Minibinder design against a Nocardioides NYN domain-containing protein

Target sequence: MVQTALLWDFDNVIVGKAHLRELASTLGALVDSGAPRIAAAHRHRYLAYRLLLSEHGFEVLSGGRRASGADRELLKRGRHLLGLGTRRFVVASNDGRFSALAPPGELQVVTMDPRQVSRRLARAAIDVRVLHIPNVGNRPEG

Starting binder sequence: MKEFMELAENFIFQVKGRPELVRQLKTVYRKFAAADKAKDKKAFKAAEAEFDKILDKIEPLRQ

In silico complex, binder last:
């Protein structure tokens, strides 16, 4: 009966547009239908994808124009949820600053590439789950 | 850098009933592509600022 929330660092764990609905659906399936699903993104991605993510049950937060603004908004919401009784976070991110939610929360980290997960985050997490979704357009071709 | 070109295309699709915005987005798309090809960080940053101004016009339309 652990209250769980899904926090999606959309600037960090992302795929090309063609597979974005699959990623959103896959992440949503990791938590119960009643659990909060919260995504945050830089203003550009917020404006581009807010409606798509909302279709999948996500509350979407704008990080504004600042670097790491999305991370700040997600952490602020995560701390708020801890105050409301949330004790488990499914975090789609590689960024080590999310280790700040554990303790007192338990972290399950979700990533596209475990080699990119920061050491600090990996040590704080109780589990690291790797997603196998096609990732077209996220990397420069060599 | 290619991500910004994808973002511009996404907005072109979203505002295809607004020819002025489509034209502006296509212009900035070409500036992103040229800056990326030339590895010109200064030109890329300038295109990004131009993109932000276009997004200021788009944001109220999505209310």
């Amino acid at each position: 009966m652990v209250q769980t929330a899904l926090l999606w660092d959309f600037d960090n764990v992302i795929v090309g547009k063609a597979h974005l609905r699959e990623l959103a659906s896959t992440l949503g399936a990791l938590v119960d239908s009643g659990a909060p699903r919260i995504a945050a993104a830089h203003r550009h991605r917020y404006l581009a994808y807010r409606l798509l993510l909302s279709e999948h049950g996500f509350e979407v937060l704008s990080g504004g124009r600042r670097a790491s603004g999305a991370d700040r908004e997600l952490l602020k919401r995560g701390r708020h949820l801890l105050g409301l009784g949330t004790r488990r976070f499914v975090v789609a991110s590689n960024d080590g600053r999310f280790s700040a939610l554990a303790p007192p929360g338990e972290l399950q980290v979700v990533t596209m590439d475990p080699r990119q997960v920061s050491r600090r985050l990996a040590r704080a997490a109780i589990d690291v789950r790797v997603l196998h979704i096609p990732n077209v357009g996220n990397r420069p071709e060599g | 850098m290619k991500e910004f070109m994808e973002l511009a295309e996404n907005f072109i699709f979203q505002v295809k009933g607004r020819p002025e915005l489509v034209r502006q987005l296509k212009t900035v798309y070409r500036k992103f592509a040229a800056a990326d090809k030339a590895k010109d960080k200064k030109a890329f940053k300038a295109a990004e600022a131009e993109f932000d101004k276009i997004l200021d016009k788009i944001e109220p339309l999505r209310q």

Every structure and effect described here is predicted, and none rests on a binding measurement.

The first candidate mutates the binder's Gln14 to Arg in helix 1, and Phe51 to Leu and Glu59 to Asp in helix 3. Its parent, the starting design, has no reliable docked position, so these residues have no assignable contacts. Against the parent, predicted binding is weaker. The candidate also fails to settle on the target, leaving the loss unexplained, and is dropped.

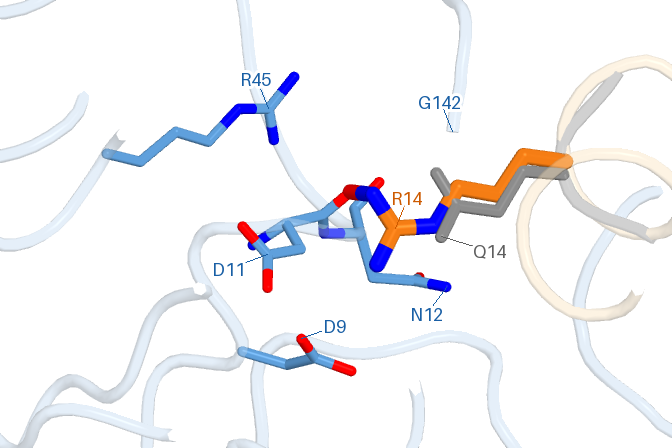
Gln14 to Arg near target Asp9, Asp11, Asn12 and Arg45, with the old binder laid onto the new pose, the old side chain gray, the new one orange and target residues blue. Only one of the repeated predictions is pictured each time, with dashes for its possible hydrogen bonds; the text counts only contacts that most of the models share.

The next candidate changes Phe4 to Leu in helix 1, again with no known contacts to start from. For this binder, the mutation is predicted to be binding-neutral. Placement on the target stays uncertain with the smaller hydrophobic residue, and the parent is retained.

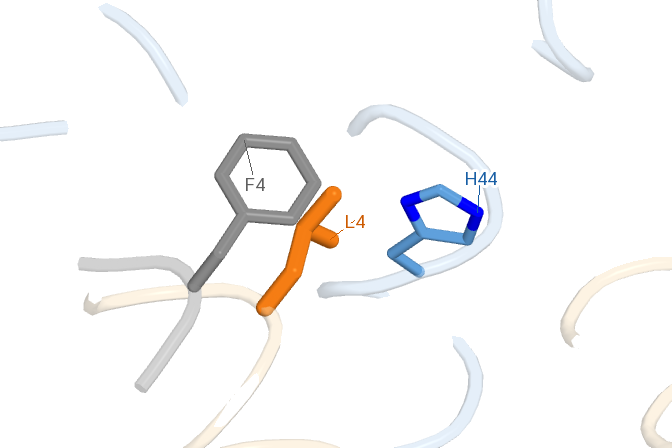
Phe4 to Leu, with target His44.

Glu59 to Leu replaces a helix 3 acid in the same unplaced parent. This variant is expected to bind more weakly than the parent. It yields no dependable complex either, so contacts cannot say why, and Glu59 stays.

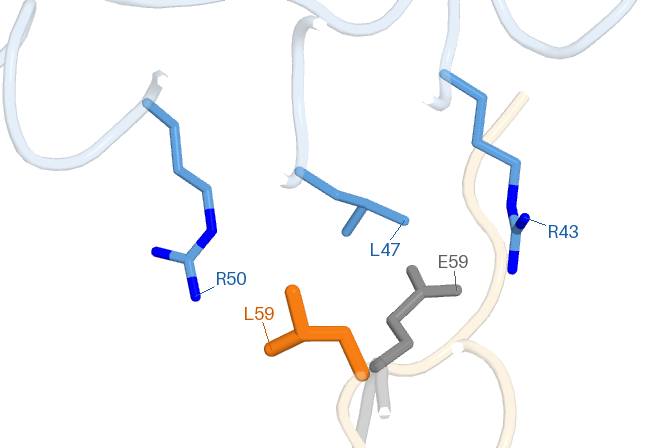
Glu59 to Leu, with target Arg43, Leu47 and Arg50.

Asp52 to Glu lengthens another helix 3 acid, whose partners are likewise unknown, by one methylene. The prediction places it above the parent. A defined interface now appears, with Glu52 making a salt bridge and a backbone hydrogen bond to target Arg43. The added reach may help the carboxylate meet the arginine and fix the helix in place. This candidate becomes the parent.

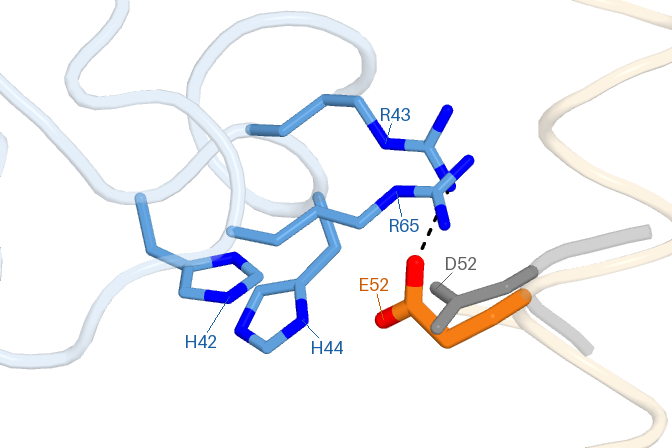
Asp52 to Glu, with target His42, Arg43, His44 and Arg65.

Arg62 to Gln alters the end of helix 3, where the arginine rests on target Leu47 and lies close to the like charge of target Arg50. Compared with the parent, modelled binding is stronger. Gln62 hydrogen-bonds to the backbone of Leu47 and to Arg50, which it also packs against. The binder's Leu55 gains a backbone hydrogen bond to target Arg43 and contact with Leu47. Exchanging charge repulsion for a neutral hydrogen-bonding partner is the likely benefit, and Gln62 is carried forward.

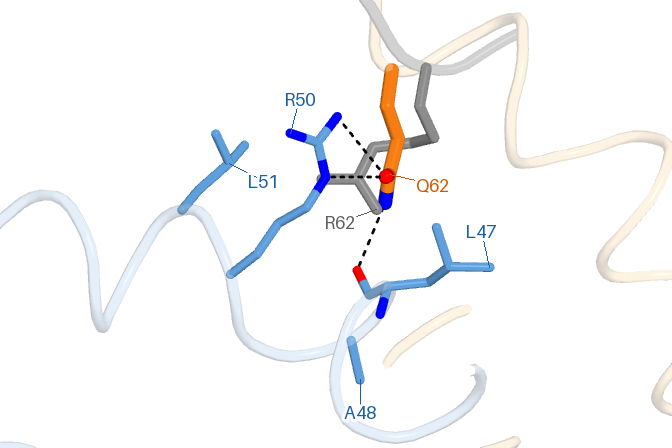
Arg62 to Gln, with target Leu47, Ala48, Arg50 and Leu51.

Met5 to Arg and Ala8 to Phe come together in helix 1, at positions with no persistent target contact. The pair is predicted to help binding. Neither new residue engages the target steadily, but the binder's Leu7 now meets target Ala48 and its Phe51 meets target His44. Meanwhile Phe4 leaves that histidine and Leu55 loses its backbone hydrogen bond. The helices may be seated a little differently, though neither mutation can be credited alone. Both are kept.

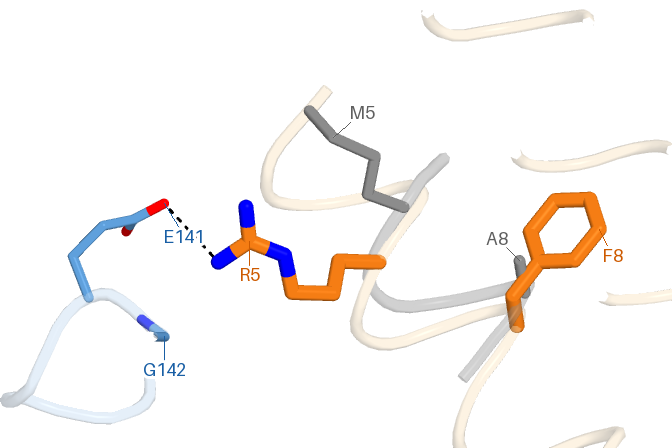
Met5 to Arg and Ala8 to Phe, with target Glu141 and Gly142.

Asp56 to Gln neutralizes a helix 3 residue that forms a salt bridge with target Arg43. The variant is predicted to show weaker binding than the parent. Gln56 only grazes the arginine. The binder's Glu52 now packs against Arg43 but loses a hydrogen bond to target His44, and Leu55 also slips off His44. The charge at 56 seems to help hold this stretch of helix in register, and Asp56 remains.

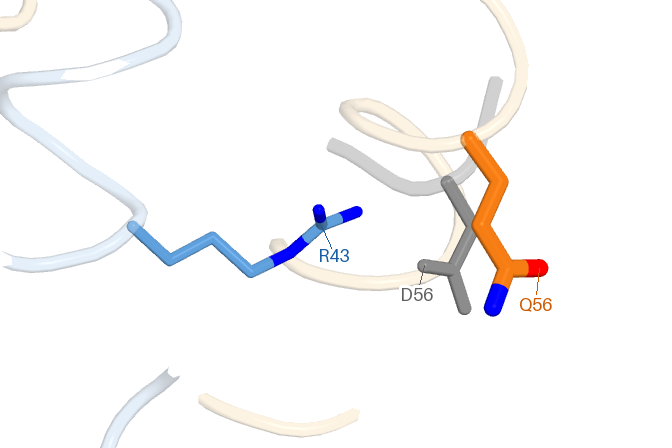
Asp56 to Gln, with target Arg43.

Phe11 to Tyr adds a hydroxyl to a helix 1 ring that lies against target Leu47 and Ala48. Its predicted binding falls far below the parent's. The binder no longer adopts a reliable position at all. Probably this nonpolar spot has neither room nor a hydrogen-bond partner for the hydroxyl. The mutation is rejected.

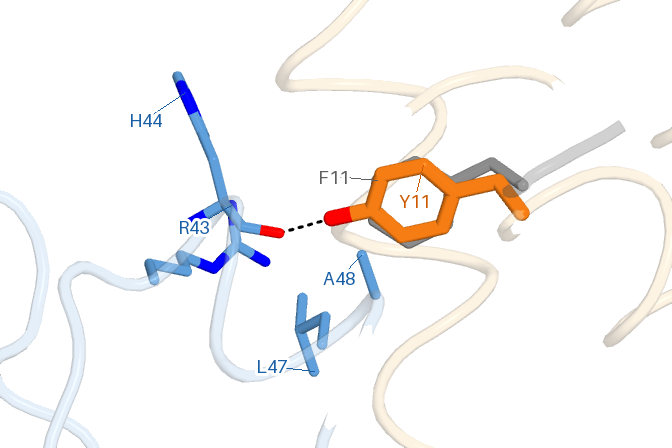
Phe11 to Tyr, with target Arg43, His44, Leu47 and Ala48.

The next candidate pairs Asn10 to Thr in helix 1 with Glu48 to Asn in helix 3. Asn10 sits against target Ala48, while the binder's Glu48 just brushes target His44. Relative to the parent, computed binding is stronger. Thr10 keeps the Ala48 contact and adds a hydrogen bond to Lys17 in a target loop. Asn48 stays marginal, and the binder's Leu7 comes off Ala48. Threonine's mix of methyl and hydroxyl plausibly suits this site, but the two mutations are not separated. Both enter the parent.

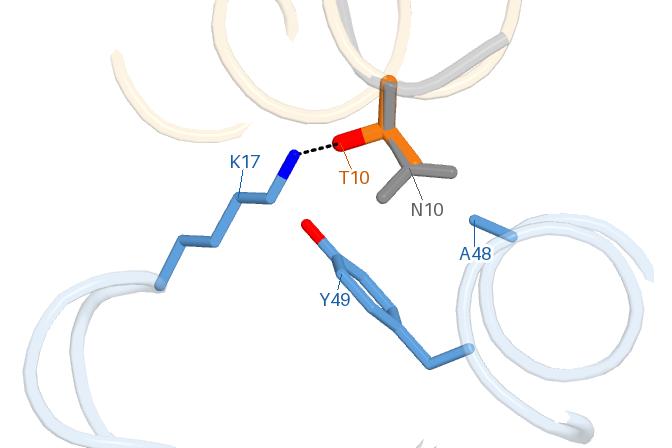
Asn10 to Thr, with target Lys17, Ala48 and Tyr49.

Glu3 to Ile and Gln14 to Leu replace polar residues in helix 1. Glu3 has a salt bridge to target Arg45, and Gln14 a hydrogen bond to the backbone of target Ala48. Together the mutations are modelled as binding-neutral. Ile3 scarcely reaches Arg45, and Leu14 packs against Ala48. The binder's Glu6 and Thr10 pick up packing with target Lys17 and Tyr49, respectively. The new packing may offset the lost polar bonds, and the parent stands.

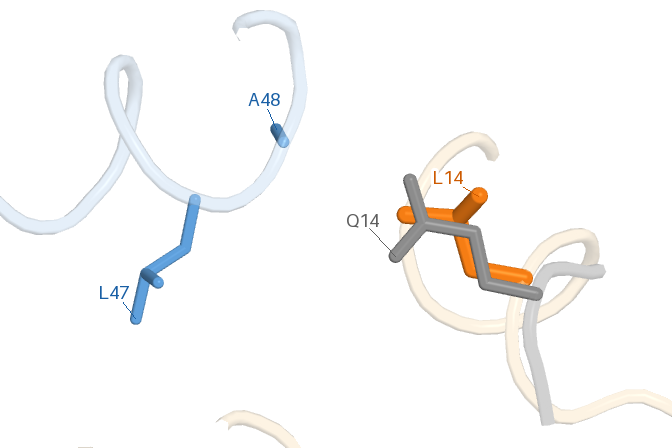
Gln14 to Leu, with target Leu47 and Ala48.

Leu7 to Tyr and Thr10 to Ile in helix 1 are combined with Glu52 to Asp in helix 3. On the target, Leu7 touches His44, and Thr10 bonds to Lys17 and touches Ala48. Glu52 holds Arg43, hydrogen-bonds to His44 and leans on Arg65. This variant is expected to bind far more weakly than the parent. Yet Tyr7 spreads across target His44, Arg45, Ala48 and Tyr49 and hydrogen-bonds to Arg45, while Asp52 keeps its partners and adds a salt bridge to Arg65. Ile10 packs against Lys17, Ala48 and Tyr49 without a hydrogen bond, and the binder's Glu6 and Gln14 lose their bonds to the target backbone. The added bulk may displace helix 1, although no single mutation can be blamed. All three are discarded.

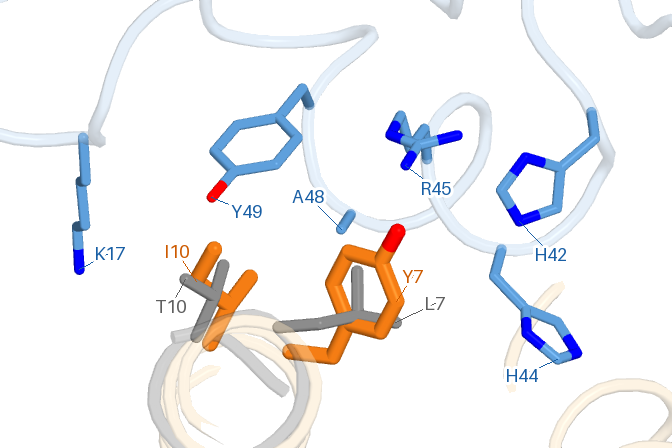
Leu7 to Tyr and Thr10 to Ile, with target Lys17, His44, Arg45, Ala48 and Tyr49.

Phe4 to Ile in helix 1, Arg18 to His in a loop and Phe44 to Trp in helix 3 all change binder residues with no lasting hold on the target. The prediction puts this candidate above the parent. The replacements make no lasting contact either, so the interface does not explain the gain, and an effect on the binder's own fold is only a guess. All three are carried forward.

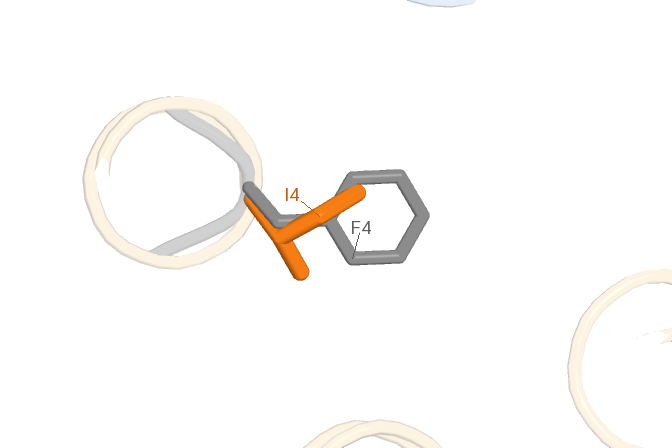
Phe4 to Ile, with no target residue near enough to draw.

Phe11 to Met and Leu55 to Glu change a hydrophobic residue on each contacting helix. Phe11 covers target Leu47 and Ala48, and Leu55 covers target His44 and Leu47. Against the parent, predicted binding is much weaker, and the docked position becomes unreliable. Burying a carboxylate against Leu47 is likely to be costly, but the flexible methionine could contribute too. Neither is kept.

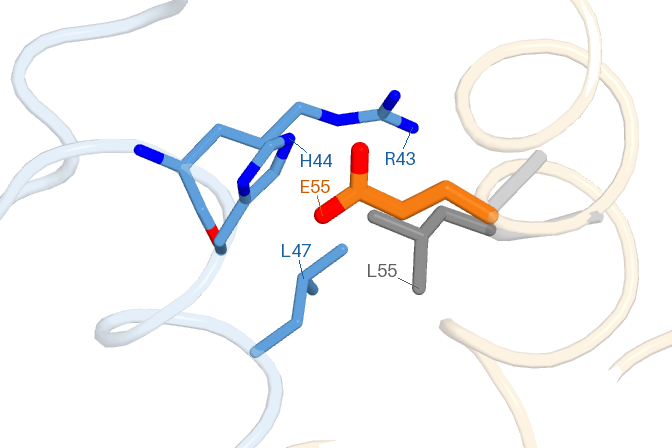
Leu55 to Glu, with the variant laid onto the earlier design's pose beside target Arg43, His44 and Leu47.

Asn48 to Leu changes a helix 3 residue that lightly touches target His44. For this binder, it is predicted to hinder binding. Leu48 finds no stable partner. So faint a lost contact explains little, though leucine may be left unfavorably exposed at the interface edge. Asn48 stays.

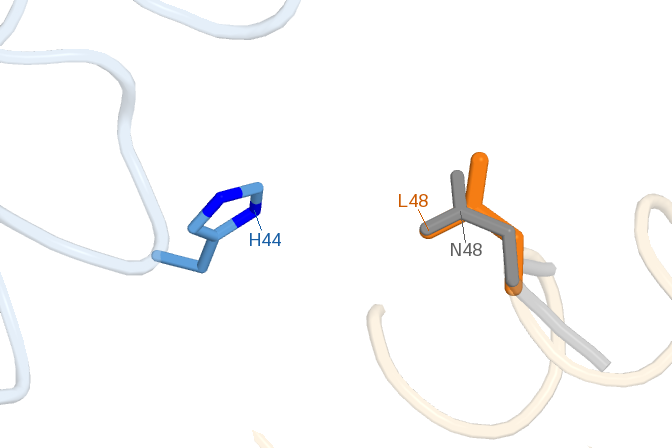
Asn48 to Leu, with target His44.

Thr10 to Ile now appears with Gln62 to Leu. Thr10 bonds to target Lys17 and touches Ala48, while Gln62 packs on target Leu47 and bonds to its backbone and to Arg50. The variant is expected to bind less well than the parent. Ile10 again packs against Lys17, Ala48 and Tyr49, and the binder's Glu9 gains a salt bridge to Lys17. Leu62 keeps the Leu47 packing and a backbone hydrogen bond with Arg50. Losing side-chain hydrogen bonds at either position could account for the decline, and the parent is unchanged.

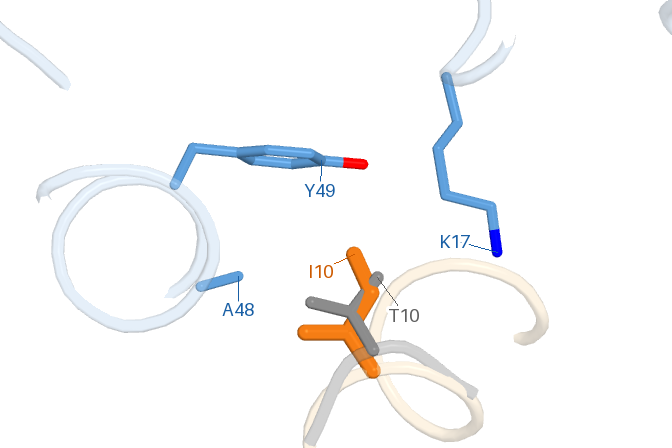
Thr10 to Ile, with target Lys17, Ala48 and Tyr49.

Glu6 to Asp, Leu7 to Ile and Phe11 to Leu are conservative mutations along helix 1. Glu6 bonds to the backbone of target Lys17, Leu7 touches target His44 and Arg45, and Phe11 covers target Leu47 and Ala48. The computed result is level with the parent. Asp6 merely packs against Lys17, Ile7 shifts to Ala48 and Tyr49, and Leu11 retains only Ala48, while the binder's Thr10 adds target Tyr49. This face seems able to repack around compact nonpolar residues, but with no gain the mutations are not adopted.

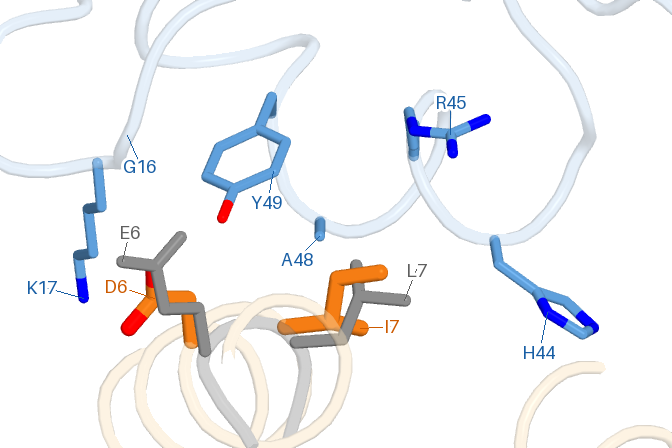
Leu7 to Ile and Glu6 to Asp, with target Lys17, His44, Arg45, Ala48 and Tyr49.

Gln62 to Leu is then tested alone, replacing the helix 3 amide that bonds to target Arg50 and the backbone of target Leu47. Compared with the parent, modelled binding is weaker. Leu62 still packs on Leu47 and has a backbone hydrogen bond with Arg50, but the bond to the Leu47 backbone is gone. Glutamine's advantage therefore seems to include its own hydrogen bonds, beyond removing arginine's charge. Gln62 is retained.

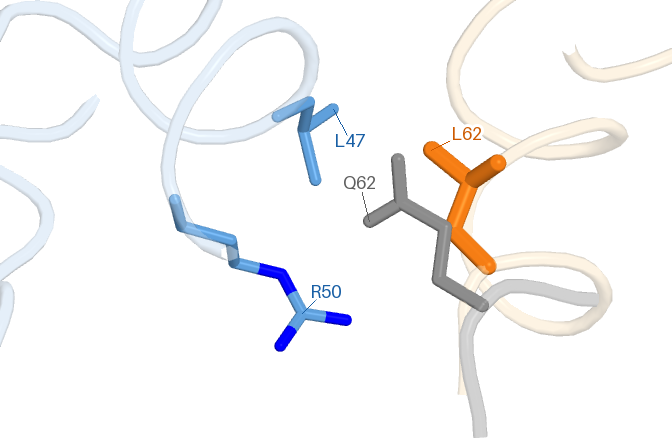
Gln62 to Leu, with target Leu47 and Arg50.

The best design overall is the candidate that introduced Ile4, His18 and Trp44, and it inherits Arg5, Phe8, Thr10, Asn48, Glu52 and Gln62. It is predicted to bind far better than the starting design, through a confidently modelled interface.

Final binder sequence: MKEIRELFETFIFQVKGHPELVRQLKTVYRKFAAADKAKDKKAWKAANAEFEKILDKIEPLQQ

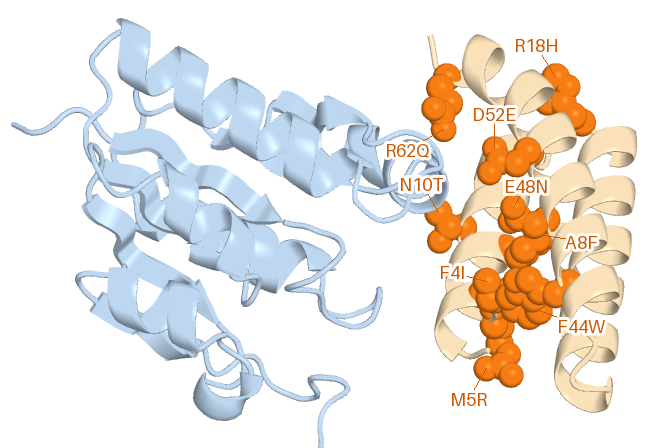
The final complex, with the target pale blue, the binder pale orange and side chains that differ from the start as orange spheres.

The predictions favor a binder that lays two helices over the target's helical surface from Arg43 to Leu51. Nonpolar binder residues Leu7, Phe11, Phe51 and Leu55 form the center, covering target His44, Leu47 and Ala48. Position 11 is best left as Phe, although Leu is tolerated in combination. Acidic Glu52, Asp56 and Glu59 surround target Arg43, with direct support for the longer acid at 52 and the charge at 56. The edges favor hydrogen-bonding side chains: Gln62 toward target Arg50 and the Leu47 backbone, and, less certainly, Thr10 toward target Lys17. The binder's Glu6 and Gln14 also bond to the target backbone, but each can be replaced alongside other mutations without predicted loss.

The predictions argue against Tyr at binder position 11, Gln at 56, Leu at 48, and either Arg or Leu at 62. Glu at 55, Tyr at 7 and Ile at 10 are suspect, though seen only in combinations. Extra contacts alone do not signal better predicted binding, particularly when they come at the cost of hydrogen bonds at the edges.